Side-chain edits to a minibinder against a DUF4406 protein

The starting design was a 94-residue minibinder set against a DUF4406 domain-containing protein from a Myxococcales bacterium. All structures here came from modelling, and all effects on binding were computed from them rather than measured.

Target sequence: MRVIYIAGAYRGECENDVFENIVHARREAVKLWDKGFAVICPHTNSFFMGSRLGDTHFLEGDLEIVRRCDAMYLLAGWAESEGAQAEFRLAHELGLEILFEES

Starting design: MRKKELVPILKSPNGKATYSDVKFSTPENVSGLSKKQKEIFYDLQEEIDKLVKKAKKEDKNAKVLIPVQGGNQLHILIIYTSGAHEFYRAKQIN

The two are predicted to dock like this:
């Protein structure tokens, strides 16, 4: 069973944008579970934790999780996110399988 | 229309990643792109043409690909026969 990491924007201009990004990522996670992947969704992993820990801490932890994955699923809009860009670059260094969200 | 540019996200001399279930268009045939992607493509066509020419000068067998998936954004993926990968996104200036 392959482990897939969902990469995409988490932050937005307001809390509602963050909520919508989490919901979007979670919906895609369900599709990937249905396809037989084990899914790591960082959006739900750090939900409600932002006020206690800094963004750098989550980014470093998420990169460590990527190192343990087999594949990366890039959500629509991922390329605007610096964090997702860093994850994407690491995926190439490690030789992960790259998938894109269907449009 | 606001001005856009191509910005590199990745330049790797030894790309190891593989792309699965990805649908690609090419700069020569953009019929598979969305309306928004086509608008961005034509807005950036001179920059894309220069990028293609540069890539082909370095490697005549380089593949220049445009992922169709991933929303209404335009991305350029270049895969060289050496294994090098380059990935660009369209970014709005202003």
């Amino acid at each position: 069973m392959r482990v897939i990491y969902i990469a995409g924007a988490y932050r937005g201009e307001c809390e509602n944008d963050v909520f919508e990004n989490i919901v979007h990522a979670r919906r895609e996670a369900v599709k990937l579970w249905d396809k037989g992947f084990a899914v790591i969704c960082p959006h739900t992993n750090s939900f409600f934790m932002g006020s206690r820990l800094g963004d750098t801490h989550f980014l470093e932890g998420d990169l460590e999780i990527v190192r343990r994955c087999d594949a990366m699923y890039l959500l629509a809009g991922w390329a605007e996110s610096e964090g997702a860009q860093a994850e994407f670059r690491l995926a190439h260094e490690l030789g992960l399988e790259i998938l894109f969200e269907e449009s | 229309m606001r001005k856009k540019e191509l910005v590199p996200i990745l330049k790797s001399p030894n790309g190891k990643a593989t792309y699965s279930d990805v649908k690609f268009s090419t700069p020569e045939n953009v019929s598979g792109l969305s309306k928004k992607q086509k608008e961005i493509f034509y807005d950036l066509q001179e920059e894309i043409d220069k990028l293609v020419k540069k890539a082909k000068k370095e490697d005549k067998n380089a593949k220049v690909l445009i992922p169709v998936q991933g929303g209404n954004q335009l991305h350029i993926l270049i895969i060289y026969t050496s294994g090098a990968h380059e990935f660009y996104r369209a970014k709005q200036i202003n």

The binder's second strand paired with a target strand, with backbone hydrogen bonds running from binder T18 and S20 to the target's L96 to I98 stretch. Binder I9, L10, Y19 and F87 covered a largely nonpolar surface that included target W78, F88, I98 and F100. Around it lay polar links, among them a salt bridge from binder R89 to target E80.

1. The first candidate was A17S+S20G+V22E+Q69S. Binder A17 had rested on target H92 and I98, S20 had bonded to target E97 and I98, V22 had touched target F100, and Q69 had bonded to target E102. Predicted binding was far weaker, and the start remained the working design. Binder S17 gained hydrogen bonds to the target backbone, but T18 lost its bond to target L96. A flexible glycine may have loosened the strand, and glutamate may have suited target F100 poorly.

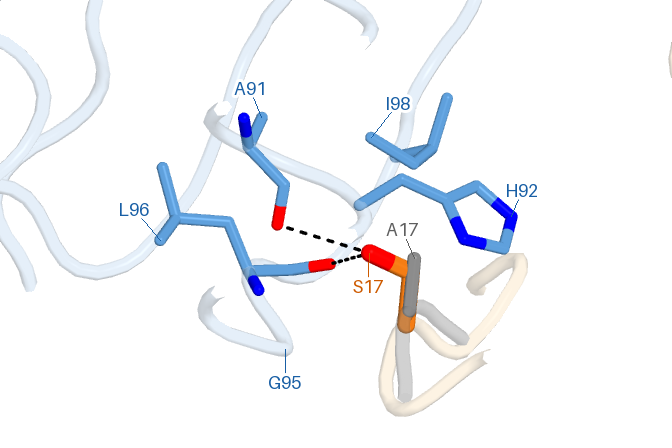
A17S is shown near target A91, H92, L96 and I98, with the old side chain gray, the new one orange and target residues blue. These views use one predicted model apiece and draw its polar contacts as dashes; the description keeps to bonds found in a majority of the models.

2. Next came K16Y+Y19H+S20F+H85Q. Binder K16, Y19 and H85 had all contacted target H92, with Y19 also covering target I98 and F100, and S20 bonding to target E97. The predicted effect was strongly negative. The binder could not be placed reliably, so no new contacts could be read. Shrinking Y19 to a more polar histidine was one possible cause.

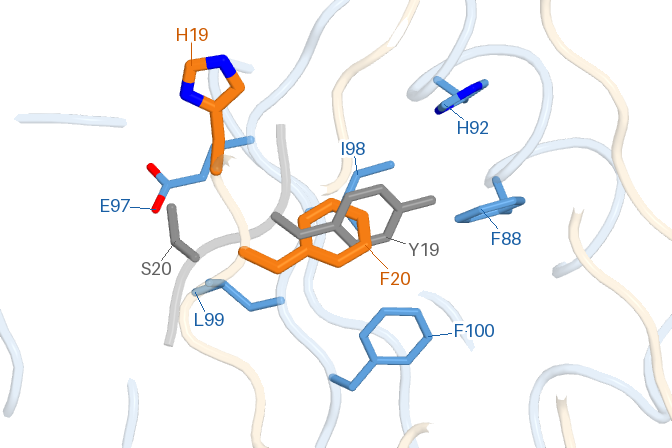
Y19H and S20F are shown with target H92, E97, I98 and F100.

3. In A17K+Y19H+Q73R+R89Q, the first pair of edits replaced residues lying on target I98, and the second replaced partners of target E80. Predicted affinity decreased sharply, and no dependable arrangement of the complex emerged. Crowding by lysine, a smaller ring at position 19 or removal of the salt bridge could each have contributed.

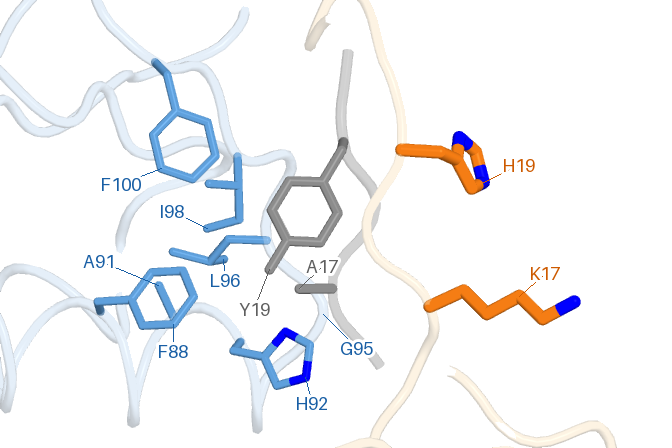
Y19H and A17K appear beside target F88, H92, I98 and F100.

4. T18I altered a residue whose backbone had bonded to target L96 and I98. The edit was predicted to be tolerated, with no gain, and was not kept. Those bonds survived, probably because they did not involve the side chain and because isoleucine, like threonine, is beta-branched and suits a strand.

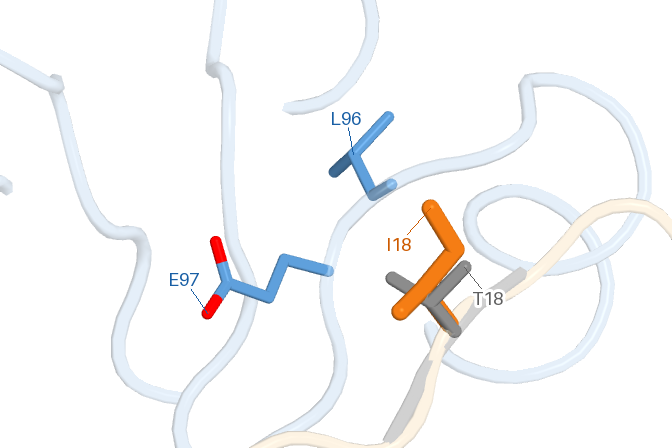
T18I is drawn with target L96 and E97.

5. I9R+P67R+V68I+G71I followed. Binder I9 had nestled among target W78, A79, Q85 and F88, whereas P67 had no lasting contact and V68 and G71 only grazed the target. The set was predicted to destabilize the complex severely, and the binder's position became uncertain. A charge in the mostly nonpolar site of I9 was a plausible cause, though it was not tested alone.

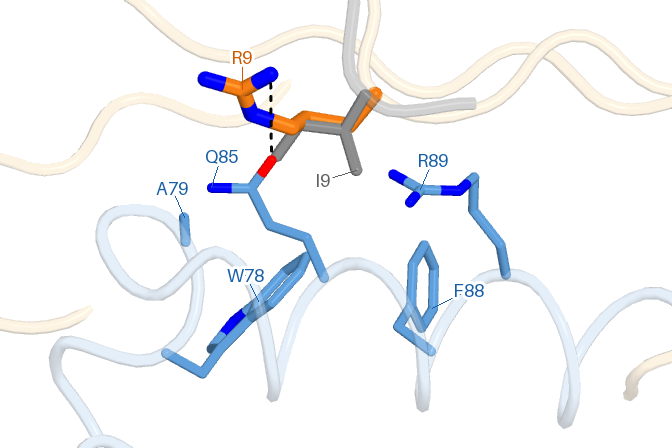
I9R is shown among target W78, A79, Q85, F88 and R89.

6. This candidate carried P67F+Q69D+H85E+R89Y. Binder P67 had lacked a steady partner, Q69 had bonded to target E102, H85 had leaned on target H92, and R89 had engaged target A79 and E80. Predicted binding was stronger, and this became the working design. Binder F67 now reached target F100, D69 hydrogen-bonded to the backbone of target G77, E85 bonded to target H92, and Y89 lay against target A79 and E80. Added aromatic packing and new hydrogen bonds apparently outweighed the lost salt bridge, but no single edit could be credited.

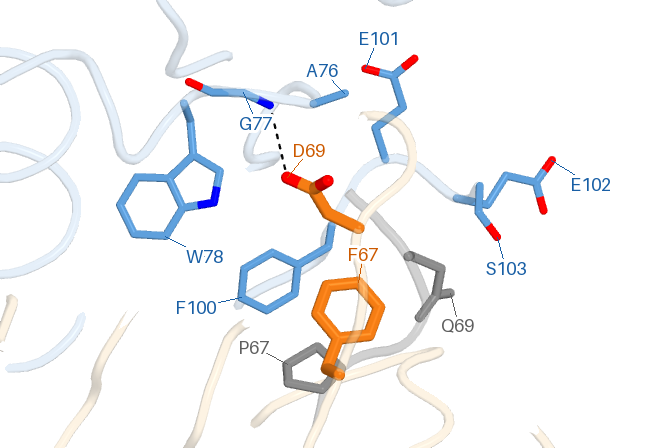
Q69D and P67F appear with target G77, W78, F100 and E102.

7. I9F+S20T+D21A+Q73M was made on that new background. Binder I9 had sat against target W78, A79, Q85 and F88, S20 had bonded to target E97, D21 had brushed target L99, and Q73 had bonded to target E80. The combination was predicted to be very damaging. Binder T20 kept serine's contacts, but F9 lost target A79, M73 offered packing in place of a hydrogen bond, and Y89 left target E80. The ring may have fitted poorly at position 9, although these modest shifts did not fully explain so large a drop.

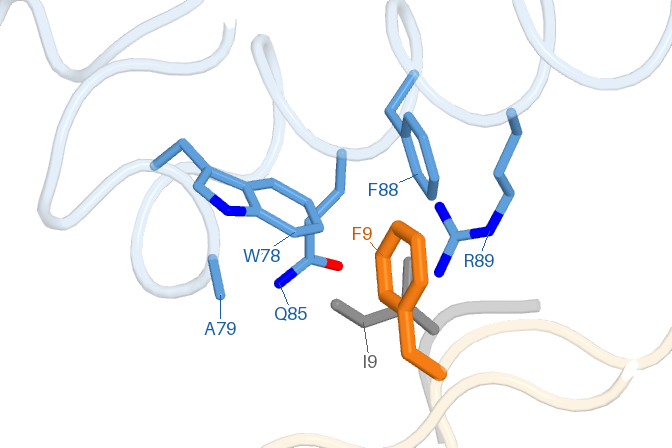
I9F is drawn with target W78, A79, Q85, F88 and R89.

8. Y19W enlarged the ring that had covered target I98 and F100. Predicted affinity was essentially unchanged, so tyrosine stayed. Tryptophan kept those contacts and also reached target F88 and H92. The site seemed to have room for a larger aromatic without rewarding the extra contact.

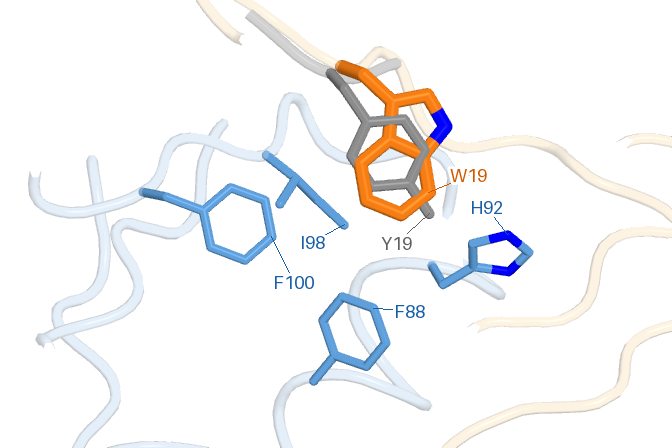
Y19W is shown with target F88, H92, I98 and F100.

9. With S20L, the binder gave up a hydroxyl that had hydrogen-bonded to target E97. The predicted effect was neutral, and the edit was set aside. Leucine lay against target E97 and L99 and preserved the backbone bond to target I98. Either the side-chain bond mattered little or the new packing made up for it.

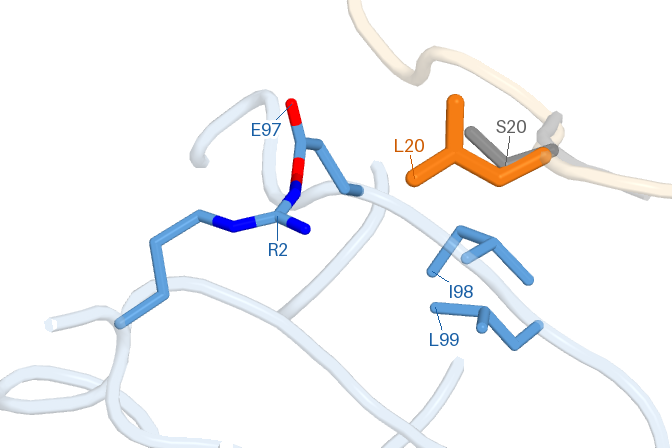
S20L appears alongside target E97, I98 and L99.

10. F87L trimmed a residue that had spanned target W78, F88 and F100. Predicted binding held about level, and phenylalanine was retained. Leucine touched target W78 and F88 but fell short of F100, while binder Y89 gained a hydrogen bond to target E80. The loss may have been cheap because other binder residues already covered target F100.

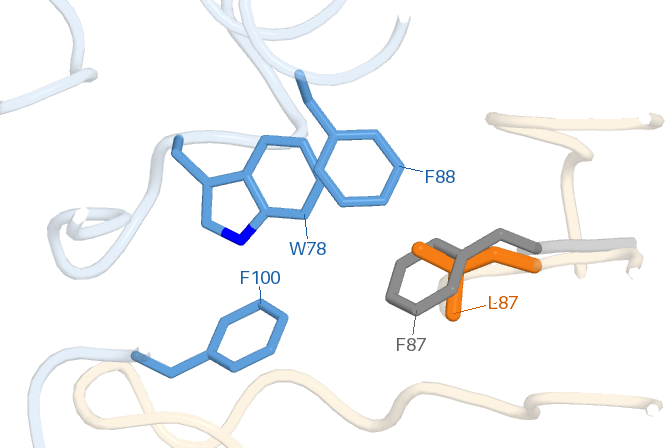
F87L is shown with target W78, F88 and F100.

11. T18R placed a long, charged side chain on a residue whose backbone had paired with target I98. It was predicted neither to stabilize nor to destabilize the complex and was not adopted. Arginine bonded to the backbone of target G95 and lay along target E97, with strand pairing intact. As with isoleucine, the backbone seemed to be what counted here.

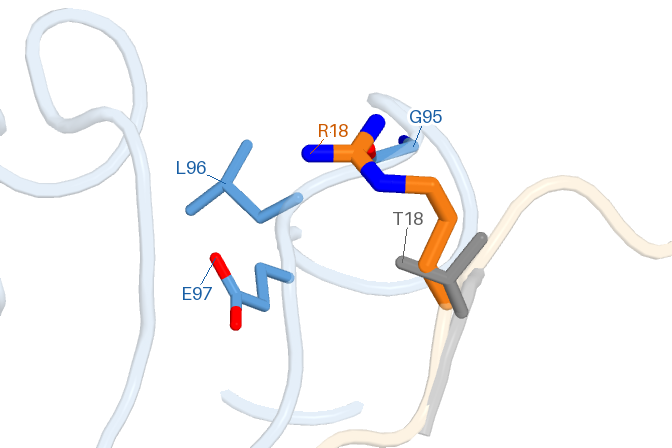
T18R is drawn beside target G95, L96 and E97.

12. L10Q replaced a leucine that had pressed against target F88 and H92. Predicted affinity decreased. Glutamine bonded to the backbone of target R89 and still touched target H92, but it lost target F88. A new hydrogen bond probably could not repay the loss of nonpolar contact with that ring.

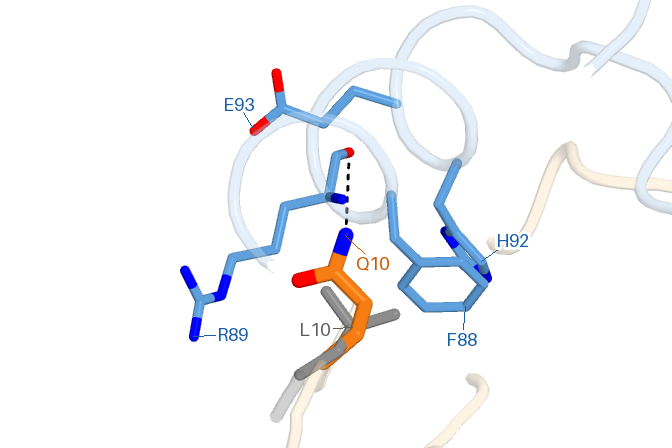
L10Q appears with target F88, R89, H92 and E93.

13. Then came L10Y+S12Q+K16N+S20K. Binder L10 had contacted target F88 and H92, S12 and K16 had skimmed the surface around target H92, and S20 had bonded to target E97. Predicted binding was weaker. Binder Y10 kept its packing and bonded to target H92, and N16 bonded to the backbone of target E93. However, K20 lost the hydrogen bond to target E97, and Y89 slipped off target E80. Tyrosine may have fitted less well than leucine, but the contacts gave no clear explanation.

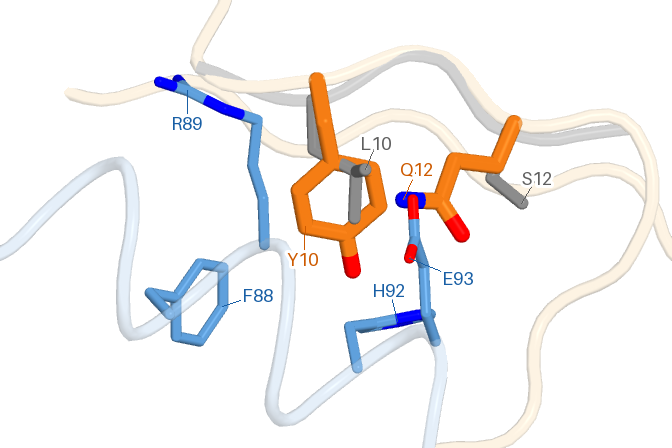
L10Y and S12Q are shown near target F88, R89, H92 and E93.

14. L10Q+K16F+Y19E+F67T changed binder L10, which had met target F88 and H92, the lightly engaged K16, and Y19 and F67, which had both covered target F100. The predicted effect was heavily negative, with no trustworthy placement of the binder. Making so much of the nonpolar face polar was the likely reason, in keeping with the cost of L10Q alone.

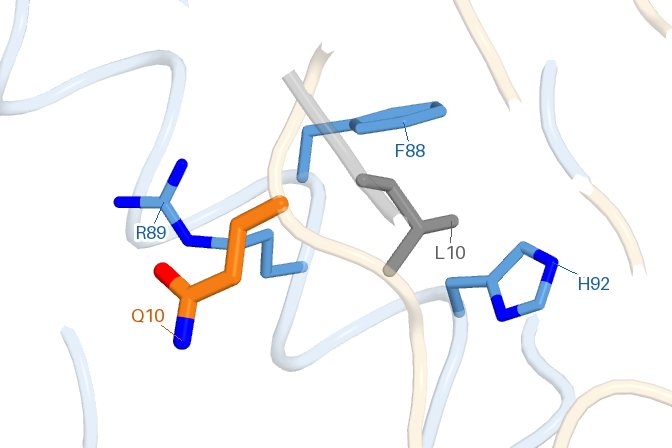
L10Q is shown with target F88, R89 and H92, with the variant laid onto the earlier design's pose.

15. H75F exchanged a histidine that had rested on target W78. The edit was predicted to be advantageous and entered the working design. Phenylalanine touched both target W78 and A79. Elsewhere, binder S20 gained contact with target L99, and Q73 lost its bond to target E80. A nonpolar ring probably matched the tryptophan and alanine better, at a lower cost in shedding water.

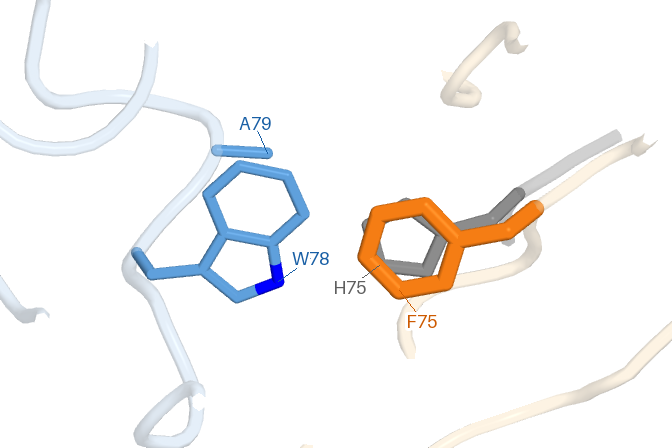
H75F is drawn with target W78 and A79.

16. Q45K changed a residue in the binder's helix that had made no sustained contact with the target. Predicted affinity stayed about the same, and the edit was left out. Lysine found no partner either, presumably because the position lay outside the interface.

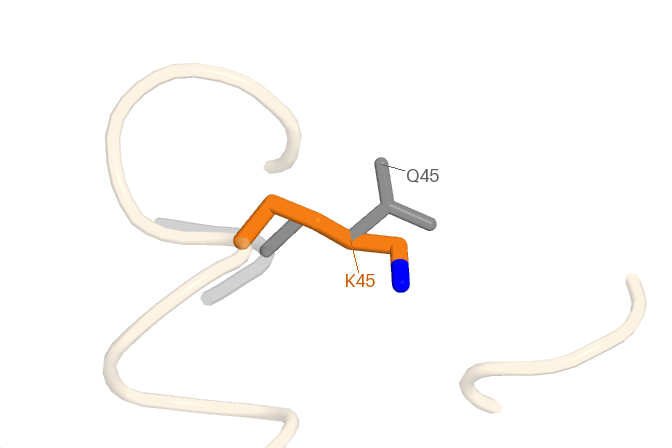
Q45K is shown with no target residue near enough to draw.

17. T18I was tried on the updated working design, where threonine's backbone had bonded to target L96 and I98. Predicted binding was again little changed, and threonine stayed. The same bonds persisted, supporting the view that this position acted mainly through its backbone.

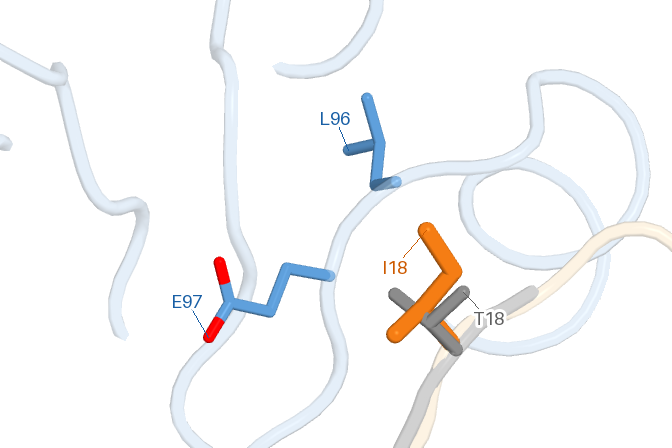
T18I appears next to target L96 and E97.

The best design overall was candidate 15, which carried P67F+Q69D+H75F+H85E+R89Y. Its interface was modelled with confidence, and its predicted binding was far stronger than that of the start.

Final design: MRKKELVPILKSPNGKATYSDVKFSTPENVSGLSKKQKEIFYDLQEEIDKLVKKAKKEDKNAKVLIFVDGGNQLFILIIYTSGAEEFYYAKQIN

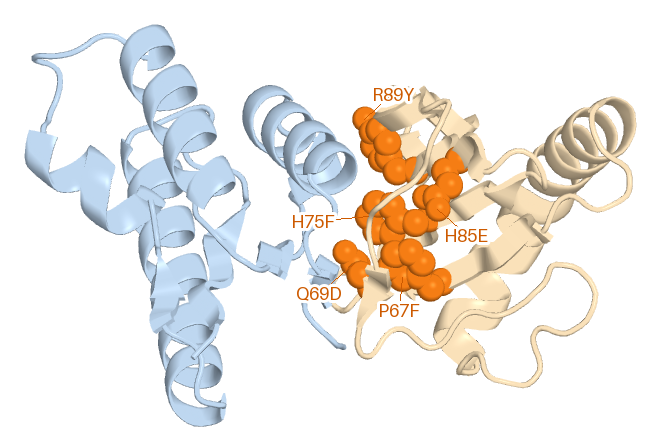
The whole final complex is shown with the target pale blue, the binder pale orange and the side chains that differ from the start as orange spheres.

The predictions favored a binder that paired a strand with target L96 to I98 and covered target W78, F88 and F100 with nonpolar side chains. Binder positions 18 and 20 supplied the pairing and allowed some variety: isoleucine or arginine at 18, and leucine at 20. The nonpolar face did best with isoleucine at 9, leucine at 10, a large aromatic at 19, phenylalanine or leucine at 87, and phenylalanine at 75, the only gain traced to a single edit. Binder F67, D69, E85 and Y89 were favored as a group, with F67 on target F100 and E85 bonding to target H92, although D69 kept no steady contact in the final model.

The predictions argued against polar or charged residues on the nonpolar face, most directly at binder position 10. Bulky rings at 9 and 10 and glycine in the pairing strand were also suspect, though they appeared only alongside other edits. Extra contacts alone did not reliably increase predicted affinity, which seemed to depend more on matching each side chain to the surface it covered.